Side chains at the interface of a TerB minibinder

The starting design is a 94-residue helical minibinder that lays its fourth and fifth helices against a TerB family tellurite resistance protein from Rhodocyclales.

Target: MRSYPDDSTEAVARVVSLAMLVDGGLDPAETALVARSGMIEQLGLSPDGFDRVVQDFCHDLLQCSAHWSAGRLSLSPEVVEQLLGEIHQPAQRVRLLRTMLEIVAADGRVTQAEAALLSHAMRRWGDDLEH

Starting binder: KRIEELKELISDFAKFGNPKPFFKKFKKKFGPPDDDEDDEDFFEKLEDEDLIFFLVELFLILADKIEEAKNEEDKAKIKEVAAEIRRLVADLPQ

Backbone model:
């Protein structure tokens, strides 16, 4: 799993990609939401730049011992911690957490993997709002 | 227990926002179509995954209220409720 500079557009894009892929693949409802919502542009990403990060993330996941079960990707907590740990700006953490909720809400169900991701983000990022 | 903690959280949240429109939307999305059920009984039936989603949504509402706050005393009060949400999320199994 490659490292990006802290708070880089690539690190941000990869967290969006994580939320889309946490259930083992791109869901059509999530893909349509991302495409029409302008959330990529609101995060300061170009469409080509985002596509490159998604492709690189998928490639890195195949190099890691990622586990597929019933069409779902199982991510280690260490990978999730690395990706969330690259985001330090409080405003960016809030925007990303909101973006993650929108992606999770797209199909009307909250899976265990999605809930685990949200819980992890709250543990890692939520401290900034207590000060 | 968990239910008592949630009741206390909702009471504290209500000082800064109206939770009822949010509950109506949330019940429609995750709950059964039984309108006779009160809010506390509804929360008893929620799976941990749905409860985590609910708590994170409340947290983000409070983040907006922090941005809107006019003085540091109000910000601090809202931040205390946000911290309570974080503790509840951390206590849930994942």
């Amino acid at each position: 799993m490659r490292s990006y500079p802290d708070d880089s557009t690539e690190a941000v894009a990869r967290v969006v990609s994580l939320a889309m892929l946490v259930d083992g693949g791109l869901d059509p409802a999530e893909t349509a939401l991302v495409a029409r919502s302008g959330m990529i542009e609101q995060l300061g990403l170009s469409p080509d730049g985002f596509d490159r990060v998604v492709q690189d993330f998928c490639h890195d996941l195949l190099q890691c011992s990622a586990h597929w079960s019933a069409g779902r990707l199982s991510l280690s907590p260490e990978v999730v911690e690395q990706l969330l740990g690259e985001i330090h700006q409080p405003a960016q953490r809030v925007r990303l957490l909101r973006t993650m909720l929108e992606i999770v809400a797209a199909d009307g169900r909250v899976t265990q993997a999605e809930a685990a991701l949200l819980s992890h983000a709250m543990r890692r990022w939520g401290d900034d709002l207590e000060h | 227990k968990r239910i008592e903690e949630l009741k206390e959280l909702i009471s504290d949240f209500a000082k800064f926002g109206n939770p009822k429109p949010f509950f109506k939307k949330f019940k429609k999305k995750f709950g059964p179509p039984d309108d006779d059920e009160d809010d506390e009984d509804f929360f008893e039936k929620l799976e941990d995954e749905d409860l985590i989603f609910f708590l994170v949504e409340l947290f983000l509402i409070l983040a907006d209220k922090i941005e809107e706050a006019k003085n540091e005393e109000d910000k601090a009060k809202i931040k205390e409720v946000a911290a309570e949400i974080r503790r509840l999320v951390a206590d849930l199994p994942q």

Along the binder's fourth helix, E49 meets the target loop around V110, while F53, V56, F59 and L60 cover a hydrophobic surface that includes target L97, L101 and M122. Binder D64 forms a salt bridge with target R98. From the fifth helix, binder R86 pairs with target D127 and E130.

All structures and effects described here are computed, with each model judged at its interface, and none is measured. Each step makes substitutions in the template, the best binder so far, and is compared with it.

Q: Binder E57 touches target L101, and F59 lies against target L97, M122, G126 and L129. What does E57W+F59I do?

A: Computed binding goes down, and the starting design remains the template. W57 still touches L101, but I59 keeps only M122. The smaller side chain may leave too much surface uncovered, though the tryptophan could share the blame.

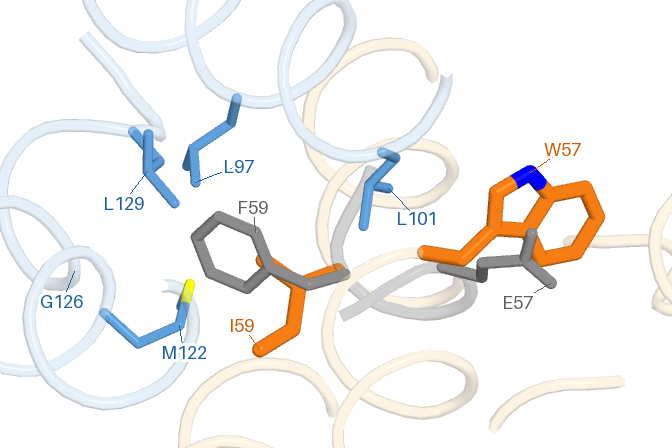
E57W+F59I near target L97, L101, M122, G126 and L129, with old side chains in gray, new ones in orange and target residues in blue. Each close-up shows one of several predicted models, with close polar atoms joined by dashes; the description keeps to bonds found in a majority of the models.

Q: Binder A63, on the fourth helix, only grazes target V94 and L129. What happens with A63Y?

A: The predicted effect is positive, and A63Y enters the template. The tyrosine rests against both V94 and L129, probably filling a hydrophobic space that alanine's methyl group cannot span. Binder F59 and A82 also gain contact with target E130.

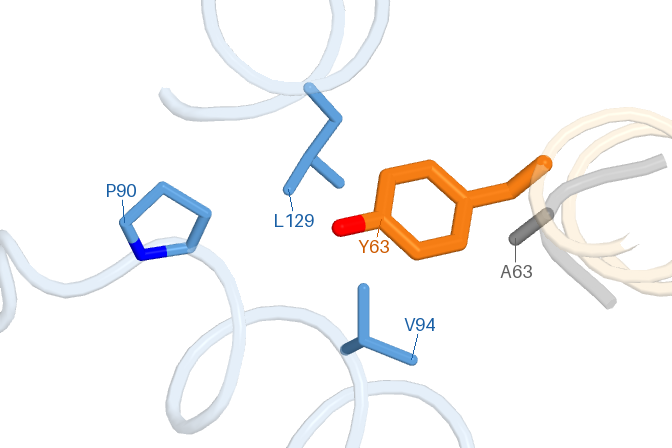
A63Y with target P90, V94 and L129.

Q: Binder V56 sits against target L101 and M122. How does V56F fare?

A: Computed binding goes down sharply, so valine stays. F56 reaches target L97 and L118 as well as the old partners, so the contacts alone do not explain the loss. The ring may be crowded in this template, where binder F53 lies one helical turn away.

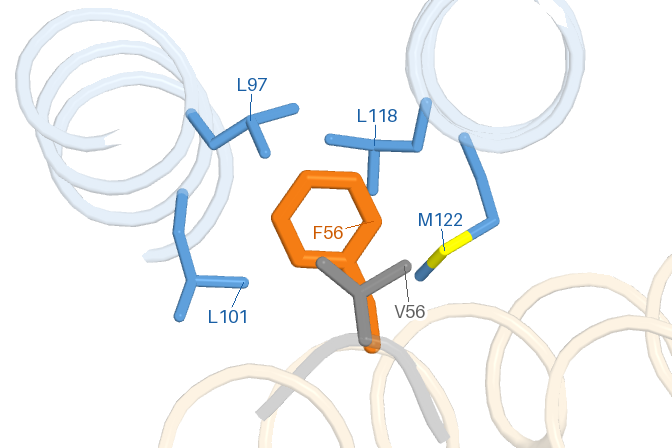
V56F with target L97, L101, L118 and M122.

Q: Binder E57 touches target L101. What follows from reversing its charge with E57R?

A: The predicted effect is negative, and the template is unchanged. Arginine keeps the L101 contact. An acid might suit the neighborhood of target R98 better, but no salt bridge from position 57 supports that guess.

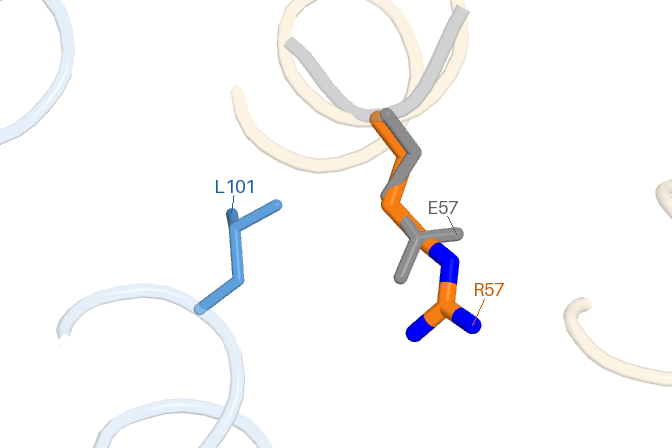
E57R beside target L101.

Q: Binder K79, on the fifth helix, lies against target E130 and hydrogen bonds to its backbone, while E57 touches target L101. What about E57F+K79Y?

A: Computed binding goes down steeply, and neither is kept. F57 hardly reaches L101. Y79 contacts E130 and hydrogen bonds to target H131, but loses the backbone bond. Removing a positive charge near the acidic E130 may hurt, as may losing glutamate at 57.

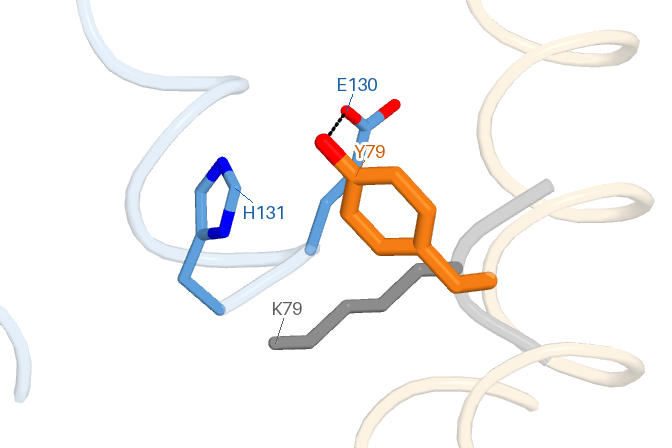
K79Y with target E130 and H131.

Q: Binder K29, on the second helix, touches target A105 and hydrogen bonds to its backbone. Binder E49 meets target V110, T111, Q112 and A115. What does K29R+E49L bring?

A: The predicted effect is strongly negative, and the template stands. R29 stays by A105 without the hydrogen bond, and L49 keeps all of glutamate's partners. Either the lost bond or a greasy side chain beside polar T111 and Q112 could be responsible.

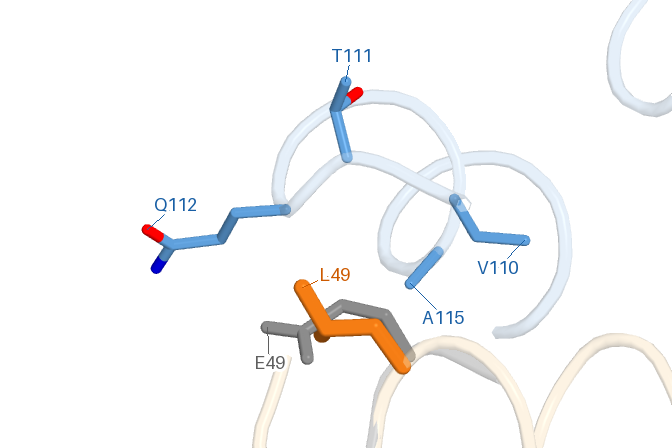
E49L with target V110, T111, Q112 and A115.

Q: Binder F59 now contacts target M122, G126, L129 and E130, while L92, in a loop, has no lasting target contact. What is the effect of F59W+L92I?

A: Computed binding goes up, and both join the template. W59 keeps those partners and adds a hydrogen bond to E130, which an indole NH can donate and phenylalanine cannot. I92 remains out of contact. Tryptophan is the likelier contributor, although the pair is never separated.

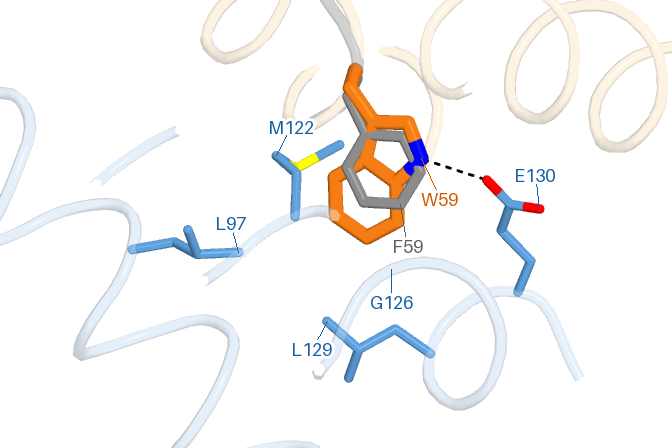
F59W with target L97, M122, G126, L129 and E130.

Q: Binder V56 touches target L101 and M122, and A83, on the fifth helix, just brushes target E130. What comes of V56I+A83V?

A: The predicted effect is neutral, so the template is retained. I56 adds target L118 and V83 settles against E130. Meanwhile binder W59 trades its E130 hydrogen bond for one to the backbone of target G126. Gains and losses may cancel.

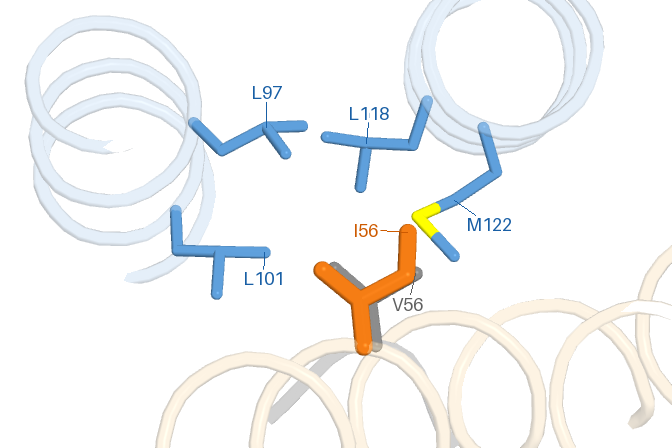
V56I with target L97, L101, L118 and M122.

Q: Binder F53 covers target L101, V104, A105 and V110, next to V56 on target L101 and M122. What happens with F53L+V56F?

A: The predicted effect is positive, and both are carried forward. L53 keeps only A105 and V110, while F56 spans target L97, L101, L118 and M122.

F56 has the same partners as when it lowered computed binding on its own. A plausible reading is that shrinking position 53 makes room for the ring at 56. However, F53L is never tried alone, and the template has also acquired F59W+L92I in between.

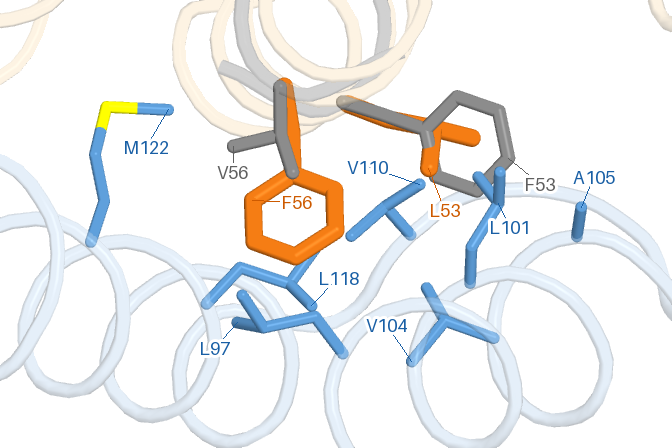
F53L+V56F with target L97, L101, V104, A105, V110, L118 and M122.

Q: Binder A14, on the first helix, makes no regular target contact, while E49 meets target V110, T111, Q112 and A115. How does A14Q+E49P fare?

A: Computed binding goes down a long way, and both are dropped. Q14 stays off the target, and P49 loses Q112 and A115. The short proline ring probably cannot match glutamate's reach, though Q14 could act through the binder's fold.

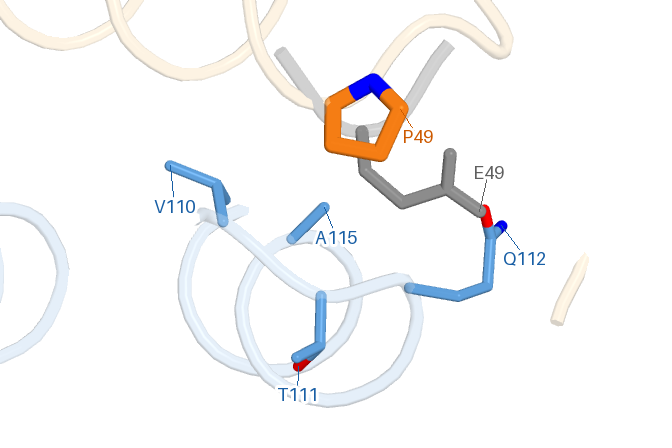
E49P with target V110, T111, Q112 and A115.

Q: Binder E49 runs along target V110 to Q112 and A115, and K79 hydrogen bonds to the backbone of target E130. What does E49P+K79R do?

A: The predicted effect is negative, leaving the template as it is. R79 preserves the charge and the backbone bond and also reaches target H131. P49 holds A115 but loses Q112, which makes it the more obvious suspect.

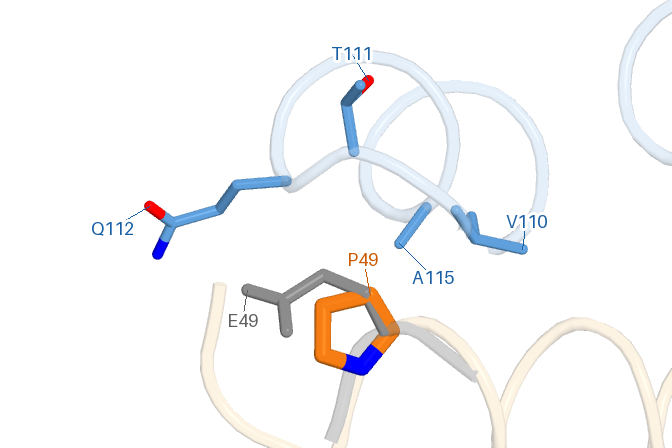
E49P beside target V110, T111, Q112 and A115.

Q: With binder E49 still meeting target V110, T111, Q112 and A115, what does E49P do alone?

A: Computed binding goes down, and glutamate stays. The Q112 contact disappears again, and here the loss in predicted binding belongs to the proline. Together with the leucine variant, this suggests that the site prefers a long polar side chain.

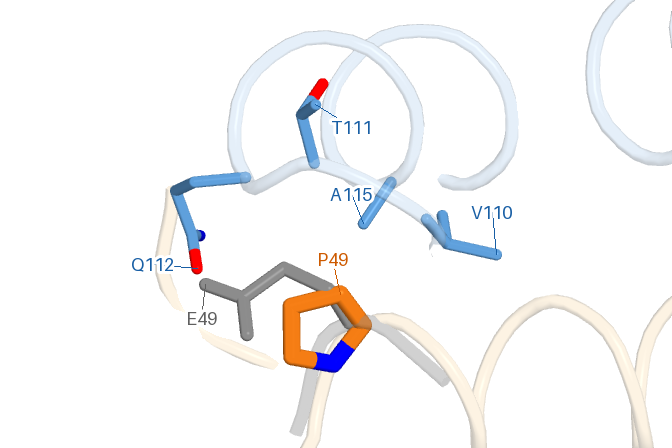
E49P among target V110, T111, Q112 and A115.

Q: Binder D36 lies in a loop with no steady hold on the target, and E49 touches target V110, T111, Q112 and A115. What about D36S+E49P?

A: The predicted effect is strongly negative, so neither is adopted. S36 makes no lasting contact, and P49 retains only V110 and T111. The drop exceeds that for proline alone, but the contacts do not show how serine would contribute.

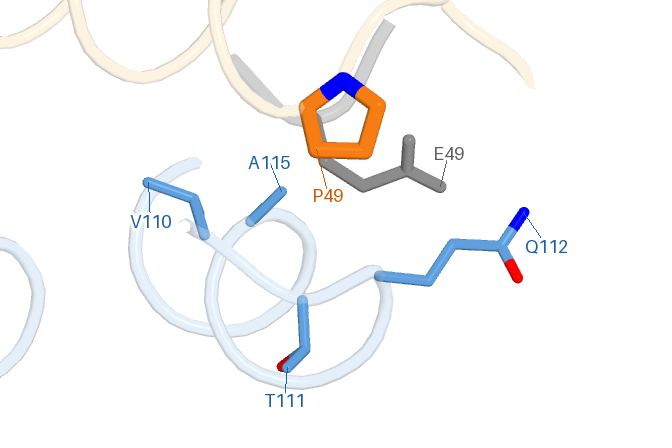
E49P near target V110, T111, Q112 and A115.

Q: Binder A82, on the fifth helix, touches target E130, and E49 has the same partners around target V110. What follows from E49P+A82M?

A: Computed binding goes down markedly, and the template holds. P49 again loses target Q112 and A115, while M82 finds no partner beyond E130. A longer nonpolar side chain may have little to offer this charged spot.

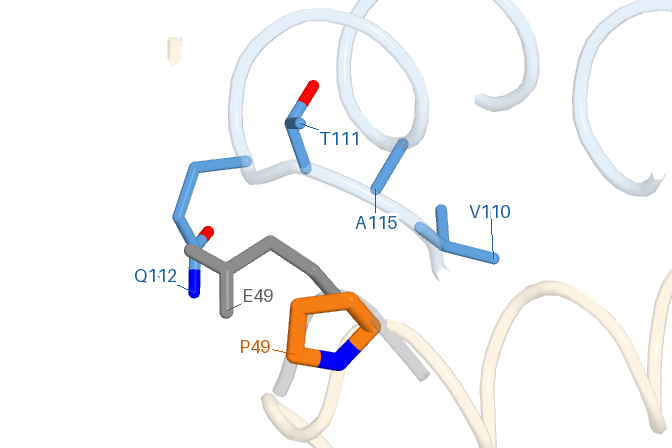
E49P with target V110, T111, Q112 and A115 nearby.

Q: Binder L53 touches target A105 and V110, and F56 covers target L97, L101, L118 and M122. What is the effect of L53I+F56M?

A: The predicted effect is negative, and the template keeps L53 and F56. I53 exchanges A105 for L101, M56 loses L97 and L101, and binder L60 slips off those same leucines. The hydrophobic center is probably less well filled, though either substitution could be the cause.

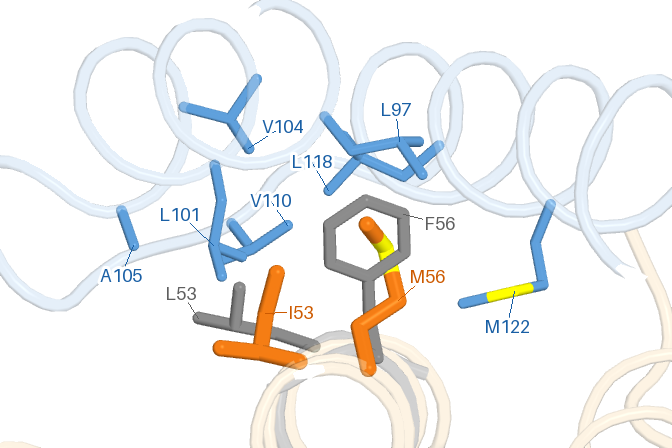
L53I+F56M with target L97, L101, V104, A105, V110, L118 and M122.

Q: Binder L55, on the fourth helix, makes only glancing contact with target M122. What happens with L55R?

A: Computed binding goes down sharply, so leucine stays. R55 has no steady target contact, yet binder E49 loses target T111 and Q112, and binder L60 loses target L97. Leucine may help seat the helix within the binder, a job poorly suited to a charged side chain.

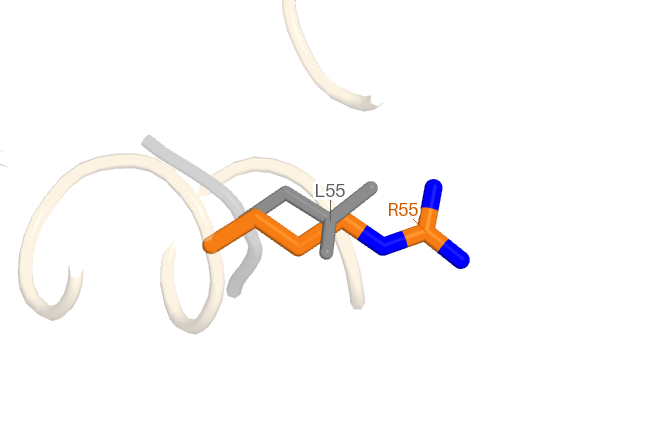
L55R, with no target residue close enough to be drawn.

Q: Binder D50 hydrogen bonds to the backbone of target V110, and Y63 rests against target V94 and L129. What does D50E+Y63F bring?

A: Computed binding stays about level, and the template is unchanged. E50 loses the hydrogen bond and scarcely reaches V110. F63 keeps L129 but swaps V94 for target E130. The ring at 63 seems to matter more than its hydroxyl, unless the two substitutions offset each other.

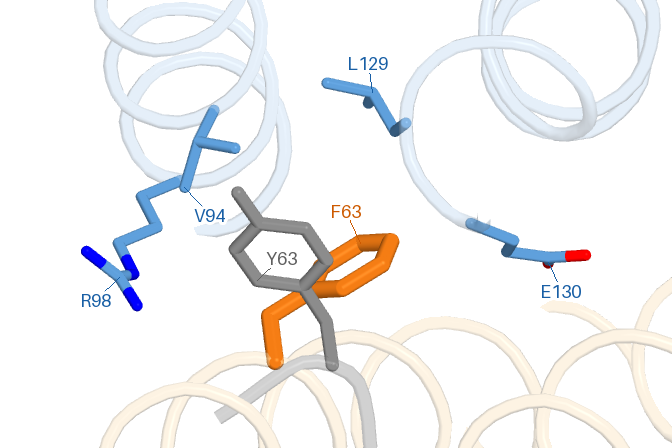
Y63F with target V94, R98, L129 and E130.

Q: Binder I52, on the fourth helix, touches target A115. How does I52V fare?

A: The predicted effect is neutral, and isoleucine is retained. Valine still reaches A115, so the extra carbon appears to add little.

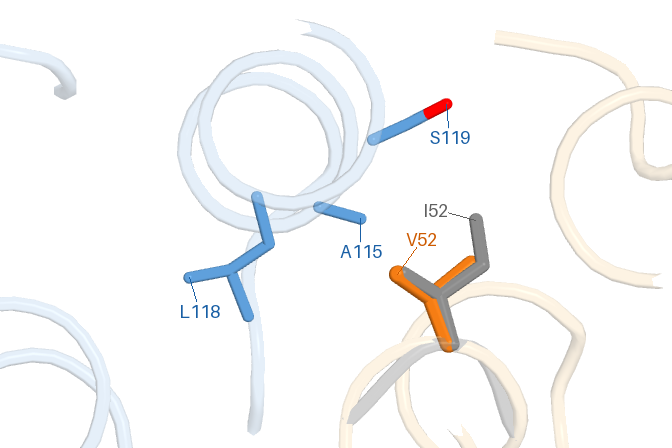
I52V with target A115, L118 and S119.

Q: Binder D50 makes its hydrogen bond to the backbone of target V110. What comes of D50Q?

A: Computed binding hardly moves, and aspartate stays. Q50 only skims V110, while binder K29 gains a hydrogen bond to the backbone of target A105. As with glutamate, the V110 bond looks dispensable, perhaps because other contacts compensate.

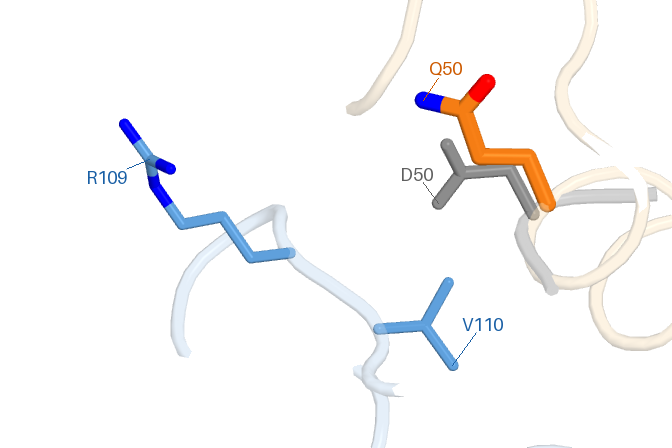
D50Q with target R109 and V110.

The best design overall is the template carrying F53L+V56F+F59W+Y63 in the fourth helix, the last from A63Y, along with L92I. Its computed binding is far above that of the start, and its interface is predicted with confidence.

Final binder: KRIEELKELISDFAKFGNPKPFFKKFKKKFGPPDDDEDDEDFFEKLEDEDLILFLFELWLILYDKIEEAKNEEDKAKIKEVAAEIRRLVADIPQ

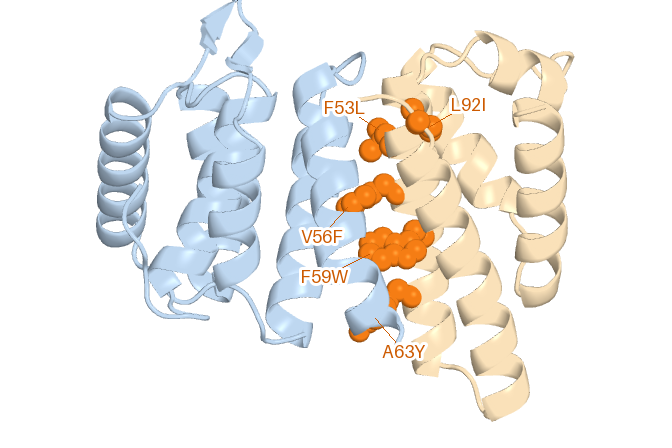
The final complex, with the target in pale blue, the binder in pale orange and side chains that differ from the start as orange spheres.

For this target, the predictions favor a well-fitted hydrophobic stripe along the binder's fourth helix. That means leucine at 53 by target A105 and V110, paired with phenylalanine at 56 over target L97, L101, L118 and M122. Tryptophan at 59 can both cover target M122 and G126 and hydrogen bond to E130. An aromatic ring at 63 reaches target L129, with tyrosine also meeting V94.

Around this stripe, the predictions favor keeping glutamate at binder 49 and 57, leucine at 55, and a basic residue at 79 near target E130. Binder L60 and the salt bridges from D64 to target R98 and from R86 to target D127 and E130 are also part of the final interface, but are never varied. Positions 50 and 52 tolerate the modest changes tried.

The models argue against proline at 49, arginine at 55 or 57, and phenylalanine at both 53 and 56. Leucine at 49, aromatics at 57, isoleucine at 59 and tyrosine at 79 also look unfavorable, though each is seen only in a pair. Above all, the predictions favor choosing neighboring side chains together, since extra contacts alone do not ensure better computed binding.